Student: The target is the formate hydrogenlyase maturation protein HycH, from Enterobacterales: MSETVVFSQLSRKFIDENDATPAEAQQVVYYSLAIGHHLGIIDCLEAALSCPWEAYLAWIATLEEGSEARRKMEGVPKYGEIVIDFNHVQMLAHAFDRALAVQTPEQQAWSKQMLSMLHDIHQESAIYLMVRRHRD

The starting nanobody, numbered sequentially, is: QVKLQQSGGGLVQPGGSLRLSCAASESLLDFLITGWYRQAPGNQRELVATIFIGGFALYADSVKGRFTISRDNAKNTVYLQMNNLEPGDTAVYYCNLQLLLPGGRREEYWGQGTQVTVSS

Predicted structure:
Amino acid sequence: MSETVVFSQLSRKFIDENDATPAEAQQVVYYSLAIGHHLGIIDCLEAALSCPWEAYLAWIATLEEGSEARRKMEGVPKYGEIVIDFNHVQMLAHAFDRALAVQTPEQQAWSKQMLSMLHDIHQESAIYLMVRRHRD
Amino acid sequence: QVKLQQSGGGLVQPGGSLRLSCAASESLLDFLITGWYRQAPGNQRELVATIFIGGFALYADSVKGRFTISRDNAKNTVYLQMNNLEPGDTAVYYCNLQLLLPGGRREEYWGQGTQVTVSS
């Protein structure tokens, strides 16, 4: 019934250093425990931002049609997930900052959170974003 | 080439204030990211404050509430207001502007640096 788009900030730290794992990420942690070696990856699945599916689509539609930034963010509906790393920071920050002027208050708040995460990646390349479609 | 001219540093007592300025030779509205960095001897350069074009400002925890980044787009100038200065704020401060070029490359422009010394 409920579908969301979840932004997870990745870290190279192990899960025990980051015990404030959200409930949805705890299930991912449980299934990944058999791998053992990937506990650091699991704590990077902590949700940074979650948007209802239809609201995400409307938000990304505020980005300029045909732009690289819009194509990147449209990867979520197309592939189910995308990864945002240091190489995407400036391009996405530009698009979201420009789009602020035409966005609803909710969309602007999401864009500001995106810009904040992009700035974090810019300064620490160990941080990546995983943006995934999530069905309950 | 974009030129950044910094001013406003100096020697100040603890608890004092300084305002750093960074005048750009071109419009600040051409730059996606505006920020201030600092570097103390023996340390890595660290981000102090940033302002995105849409008004989002980000500060390092060590300066939050004491420092304010602002800009005057008509004067192509970015500012760092530094209040309640502490000896740990002693560093060379650099302004930084980032321009996105056609084709996706980025050019970064740094000011010449401004010494700030907080000493009793």

Tutor: All structures and outcomes here are computed, with no affinity measurements behind them.

Student: The first round gives the nanobody p.Leu32Ile/p.Phe56Ser/p.Leu58Arg. Leu32 in CDR1 touches target Gln90 and His94. In CDR2, Phe56 has no steady partner and Leu58 meets target His119. What happens?

Tutor: Predicted affinity rises, making this the baseline. The pose shifts, but Ile32 keeps both partners. Ser56 hydrogen-bonds to target His119, while Arg58 hydrogen-bonds to target Ser116 and forms a salt bridge with Asp120. These polar links probably help, though the replacements aren't separated here.

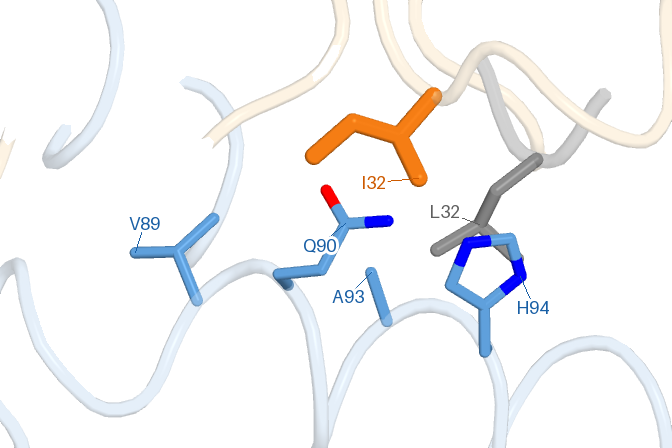
p.Leu32Ile beside target Gln90 and His94, with the old side chain gray, the new orange and target residues blue. Only one of the repeated predictions is pictured each time, with dashes for its possible hydrogen bonds; the text counts only contacts that most of the models share.

Student: And p.Phe52Ala? This CDR2 ring rests against target Val89, Ala93, Leu115, Leu118 and His119.

Tutor: It ranks far worse, and no reliable pose emerges. A methyl group presumably leaves that largely hydrophobic patch uncovered.

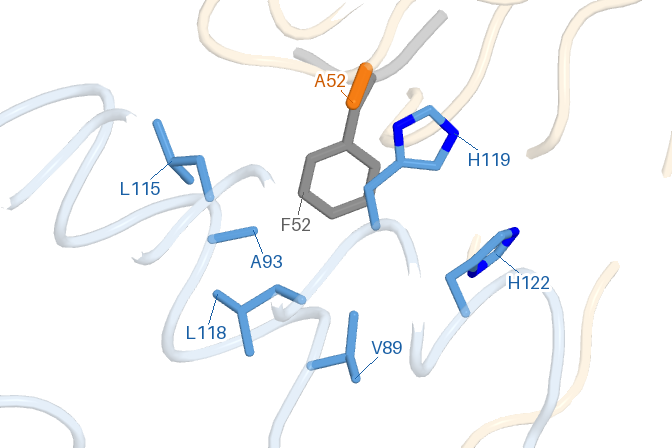
p.Phe52Ala with target Val89, Leu115 and Leu118.

Student: What about p.Ile32Leu/p.Thr34Val/p.Arg58Leu? Ile32 touches target Gln90 and His94, Thr34 lacks a steady contact, and Arg58 bonds to target Ser116 and Asp120.

Tutor: Predicted affinity is lower. In a shifted pose, Leu32 meets target His94 and Asp97, Val34 stays unengaged, and Leu58 merely rests on target Ser116 and His119. Losing arginine's polar bonds may contribute.

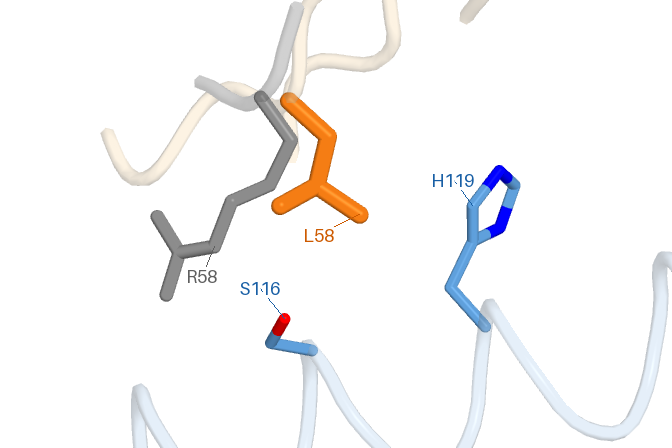
p.Arg58Leu, superposed, with target Ser116 and His119.

Student: How does p.Ile33Asp fare? This CDR1 isoleucine leans on target His122.

Tutor: It is expected to be a much weaker binder, and its placement is uncertain. Burying a charge in place of a nonpolar side chain is probably costly.

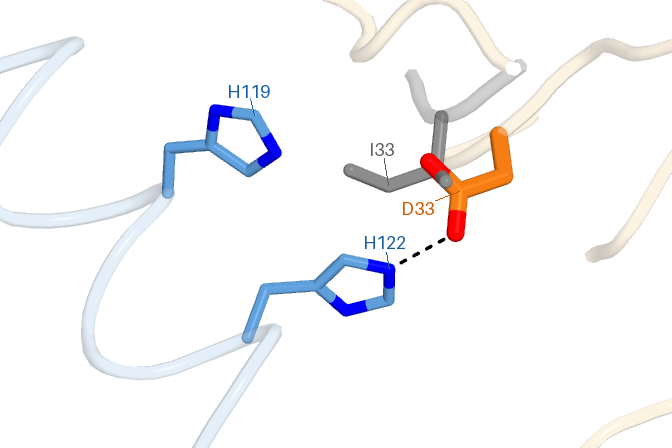
p.Ile33Asp near target His119 and His122.

Student: Take p.Arg58Leu alone. Besides bonding to target Ser116 and Asp120, the arginine lies along His119 and Gln123.

Tutor: The design ranks worse, without a dependable pose. This isolates arginine's value, which likely comes from hydrogen bonds and charge pairing that leucine's side chain cannot supply.

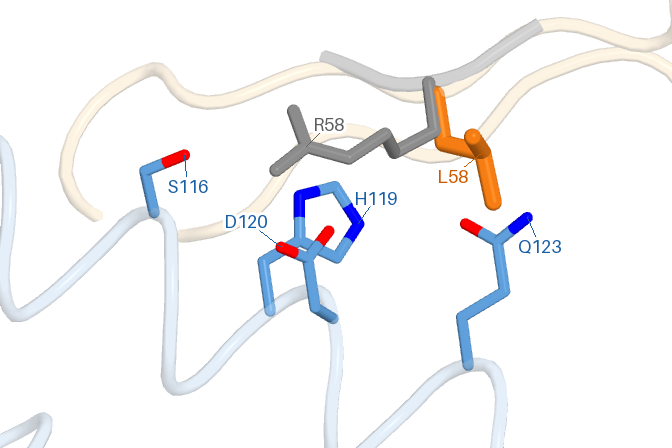
p.Arg58Leu, superposed, with target Ser116 and Asp120.

Student: What of p.Leu29Asp/p.Ser56Ala? Leu29 in CDR1 grazes target His94, while Ser56 touches target Ser116 and hydrogen-bonds to His119.

Tutor: Predicted affinity is about the same, so the baseline stays. Asp29 remains peripheral and Ala56 has no steady partner, but binder Asp30 gains a backbone hydrogen bond to target Gln90. Serine's bonds may be dispensable, or their loss offset.

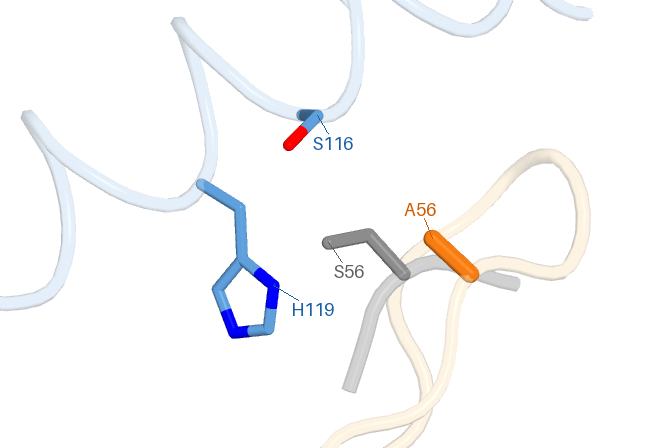
p.Ser56Ala beside target Ser116 and His119.

Student: Next is p.Phe52Tyr/p.Ile53Arg/p.Arg106Val. Phe52 covers the hydrophobic patch, neighboring Ile53 touches target Ala93 and Asp97, and Arg106 in CDR3 hydrogen-bonds to target His122's backbone.

Tutor: Predicted affinity falls sharply, with no trustworthy pose. Tyrosine's hydroxyl may suit the patch poorly, and valine cannot make arginine's bond, but any of the three could be responsible.

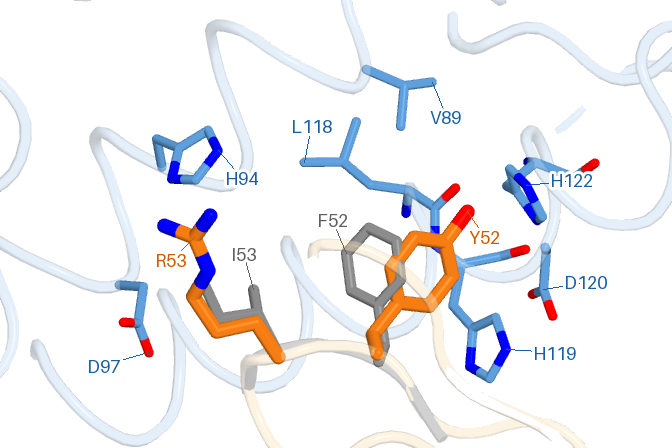
p.Phe52Tyr/p.Ile53Arg, superposed, with target Asp97, Leu118 and His119.

Student: And p.Thr50Asp/p.Arg58Asn/p.Leu100Phe? Thr50 in CDR2 hydrogen-bonds to target His119, and Arg58 pairs with target Asp120. Leu100 in CDR3 touches target Val89, Gln90 and His122.

Tutor: This ranks far worse and cannot be placed confidently. Asparagine cannot form the salt bridge, aspartate adds negative charge, and phenylalanine may crowd its site; their shares are unknown.

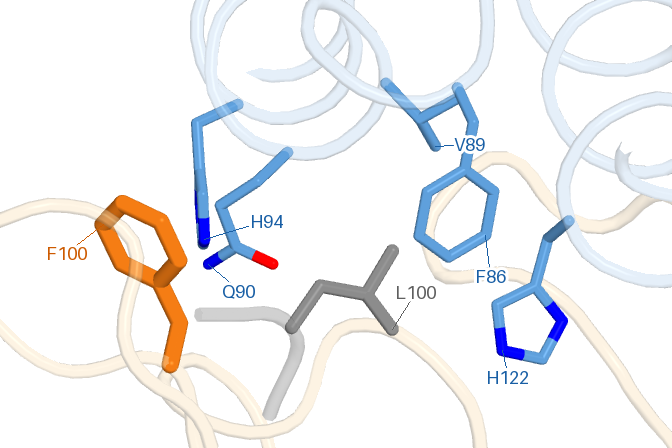
p.Leu100Phe, superposed, with target Val89, Gln90 and His122.

Student: How about p.Phe52Val, at the ring contacting target Val89, Leu115 and Leu118?

Tutor: Predicted affinity is lower, and the pose is unresolved. Being hydrophobic seems insufficient, as valine lacks the ring's reach and broad face.

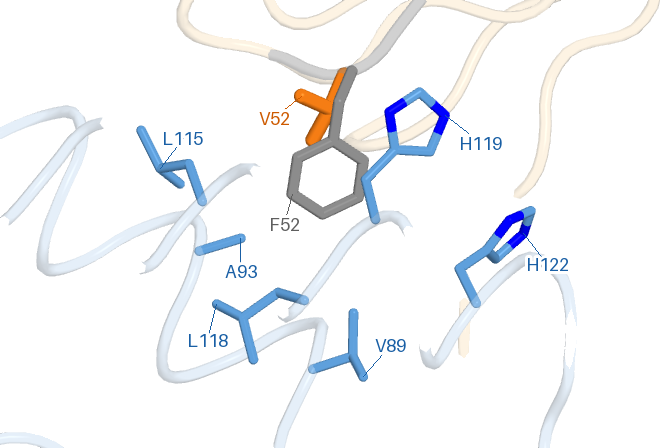
p.Phe52Val with target Val89, Leu115 and Leu118.

Student: What does p.Ala57Lys/p.Leu100Val do? Ala57 in CDR2 just brushes target His119. Leu100 touches target Val89, Gln90 and His122, with a backbone hydrogen bond to Gln90.

Tutor: It ranks far better and becomes the baseline. Lys57 still makes little contact, while Val100 keeps the backbone bond and now meets target Phe86. Binder Arg106 also reaches that ring, and binder Thr50 hydrogen-bonds to target Gln123. The shorter valine may let CDR3 settle better, though lysine could contribute.

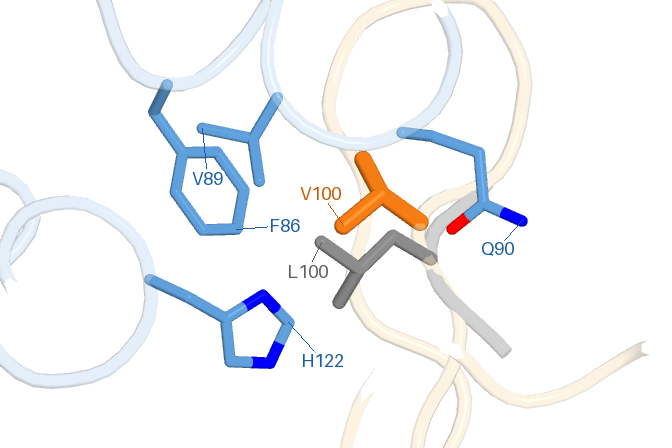
p.Leu100Val with target Phe86 and Gln90.

Student: Then p.Ile33Phe, where isoleucine contacts only target His122?

Tutor: Predicted affinity rises greatly, and this is the new baseline. Phe33 spans target His119, His122 and Gln123, although binder Arg58 loses touch with Gln123. An uncharged ring plausibly covers the histidines more fully than isoleucine, without aspartate's burial cost.

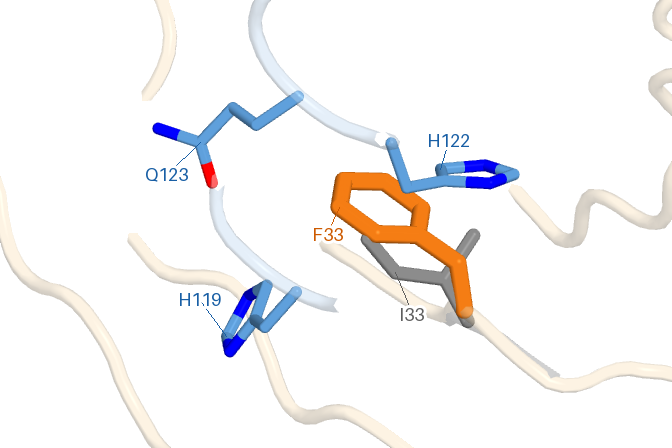
p.Ile33Phe with target His119, His122 and Gln123.

Student: Consider p.Asp30Leu/p.Val100Tyr/p.Arg106Tyr. Asp30 in CDR1 and Val100 make backbone hydrogen bonds to target Gln90. Val100 and Arg106 touch target Phe86, and Arg106 hydrogen-bonds to target His122.

Tutor: A much weaker binder is expected. Leu30 has no steady partner, both tyrosines lie on target Gln90, and Tyr100 also reaches target His94. The hydrogen bonds and Phe86 contacts you list disappear, suggesting the loops sit less well.

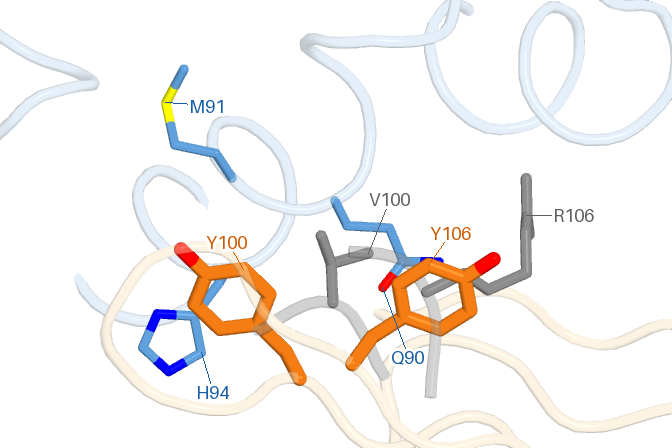
p.Val100Tyr/p.Arg106Tyr, superposed, with target Gln90 and His94.

Student: What about p.Phe52Tyr/p.Arg58Leu/p.Gly104Ser? Phe52 covers the patch and now target His122, Arg58 bonds to target Ser116 and Asp120, and Gly104 in CDR3 skims target Phe86 and Asn87.

Tutor: It ranks far worse, leaving no credible pose. Leu58 is already unfavorable alone; tyrosine or serine may add to the cost.

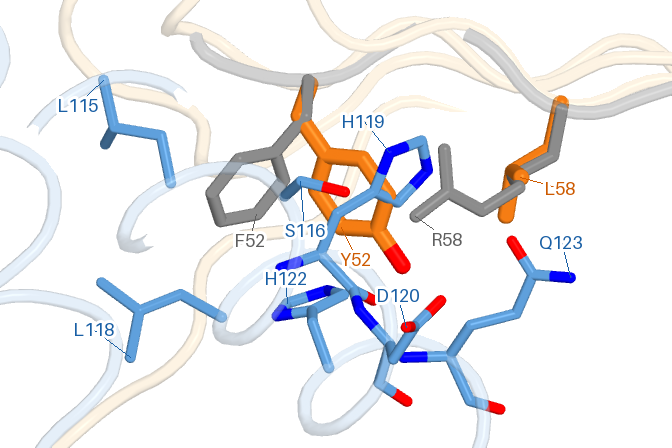
p.Phe52Tyr/p.Arg58Leu, superposed, with target Leu118, His119 and Asp120.

Student: And p.Ile32Trp? The isoleucine nestles among target Val89, Gln90, His94 and His122.

Tutor: Predicted affinity is much lower. Trp32 keeps those partners except His94, but binder Asp30, Phe33 and Val100 lose their links to target Gln90, His119 and Phe86, respectively. Despite some new contacts elsewhere, the bulky indole seems to dislodge its neighbors.

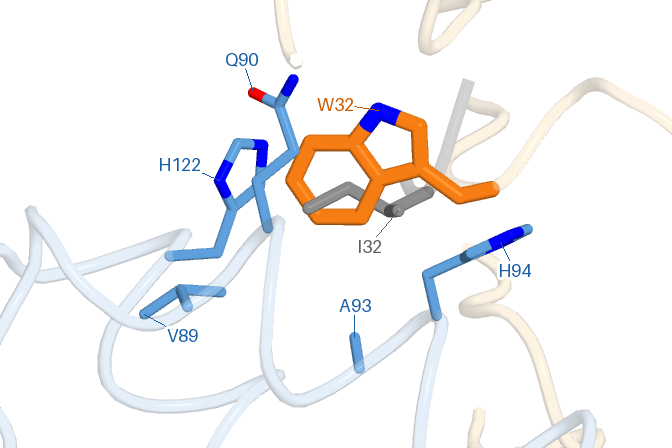
p.Ile32Trp with target Val89, Gln90, His94 and His122.

Student: How does p.Phe52Thr do, replacing the ring against target Val89, Leu115, Leu118 and nearby histidines?

Tutor: The design ranks far worse, with no convincing placement. Threonine is small and polar, so probably covers this patch poorly.

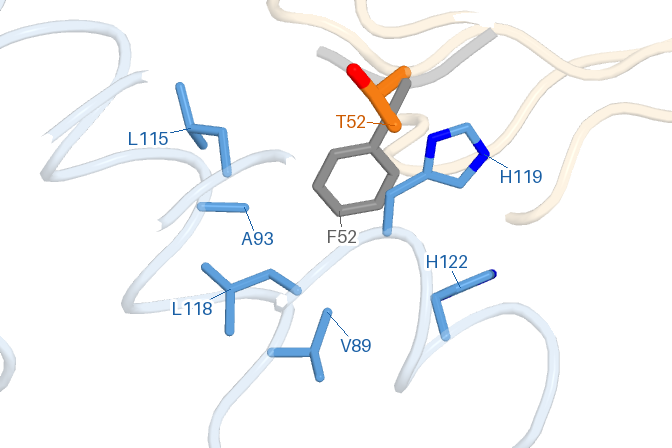
p.Phe52Thr, superposed, with target Val89, Leu115 and Leu118.

Student: And p.Arg58Asp/p.Val100Leu/p.Arg106Ser? Arg58 pairs with target Asp120, Val100 and Arg106 touch target Phe86, and Arg106 bonds to target His122.

Tutor: Predicted affinity falls steeply, and the pose is uncertain. Asp58 could repel target Asp120, serine lacks arginine's reach, and leucine may fit less well, but none is isolated.

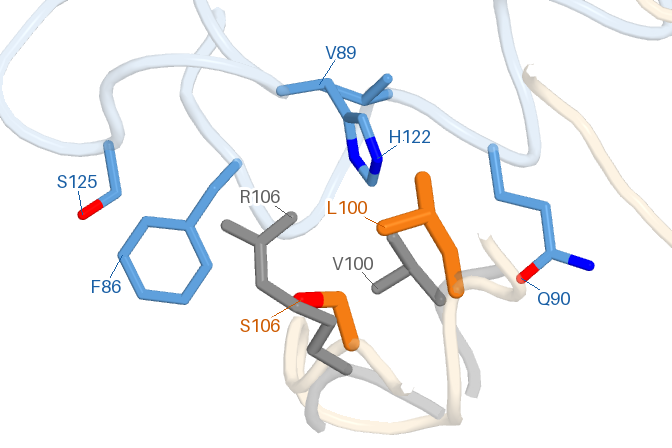
p.Val100Leu/p.Arg106Ser with target Phe86, Gln90 and His122.

Student: Which design is best overall?

Tutor: The one carrying p.Leu32Ile/p.Ile33Phe/p.Phe56Ser/p.Ala57Lys/p.Leu58Arg/p.Leu100Val. It ranks far better than the start and has a confidently predicted interface: QVKLQQSGGGLVQPGGSLRLSCAASESLLDFIFTGWYRQAPGNQRELVATIFIGGSKRYADSVKGRFTISRDNAKNTVYLQMNNLEPGDTAVYYCNLQLVLPGGRREEYWGQGTQVTVSS

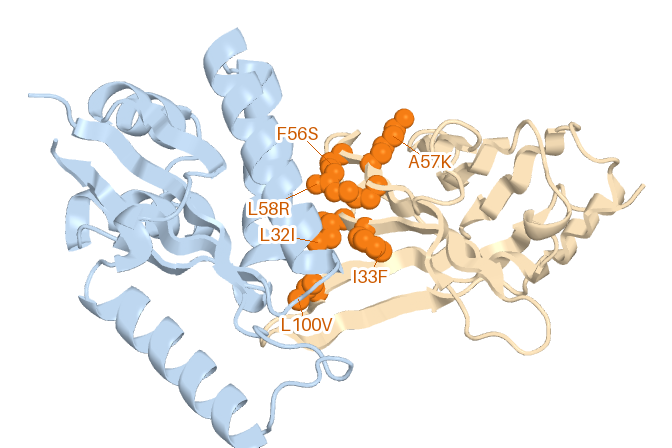
The final complex, with target pale blue, binder pale orange and side chains differing from the start as orange spheres.

Student: What does this target want from a binder?

Tutor: The predictions favor covering two helical target stretches, Phe86 to Asp97 and Leu115 to Gln123. Single replacements give the clearest support for four binder residues: Phe52 on the hydrophobic patch, aromatic Phe33 over the histidines, moderately sized Ile32 beside target Gln90 and His94, and positive Arg58 facing target Ser116 and Asp120. Compact Val100 by target Phe86 and hydrogen-bonding Arg106 at target His122 also look favorable, though only from combined replacements.

In the binder, the predictions argue against small side chains at 52, aspartate at 33, tryptophan at 32 and losing arginine at 58. More tentatively, they disfavor tyrosine at 52 and aromatic bulk at 100.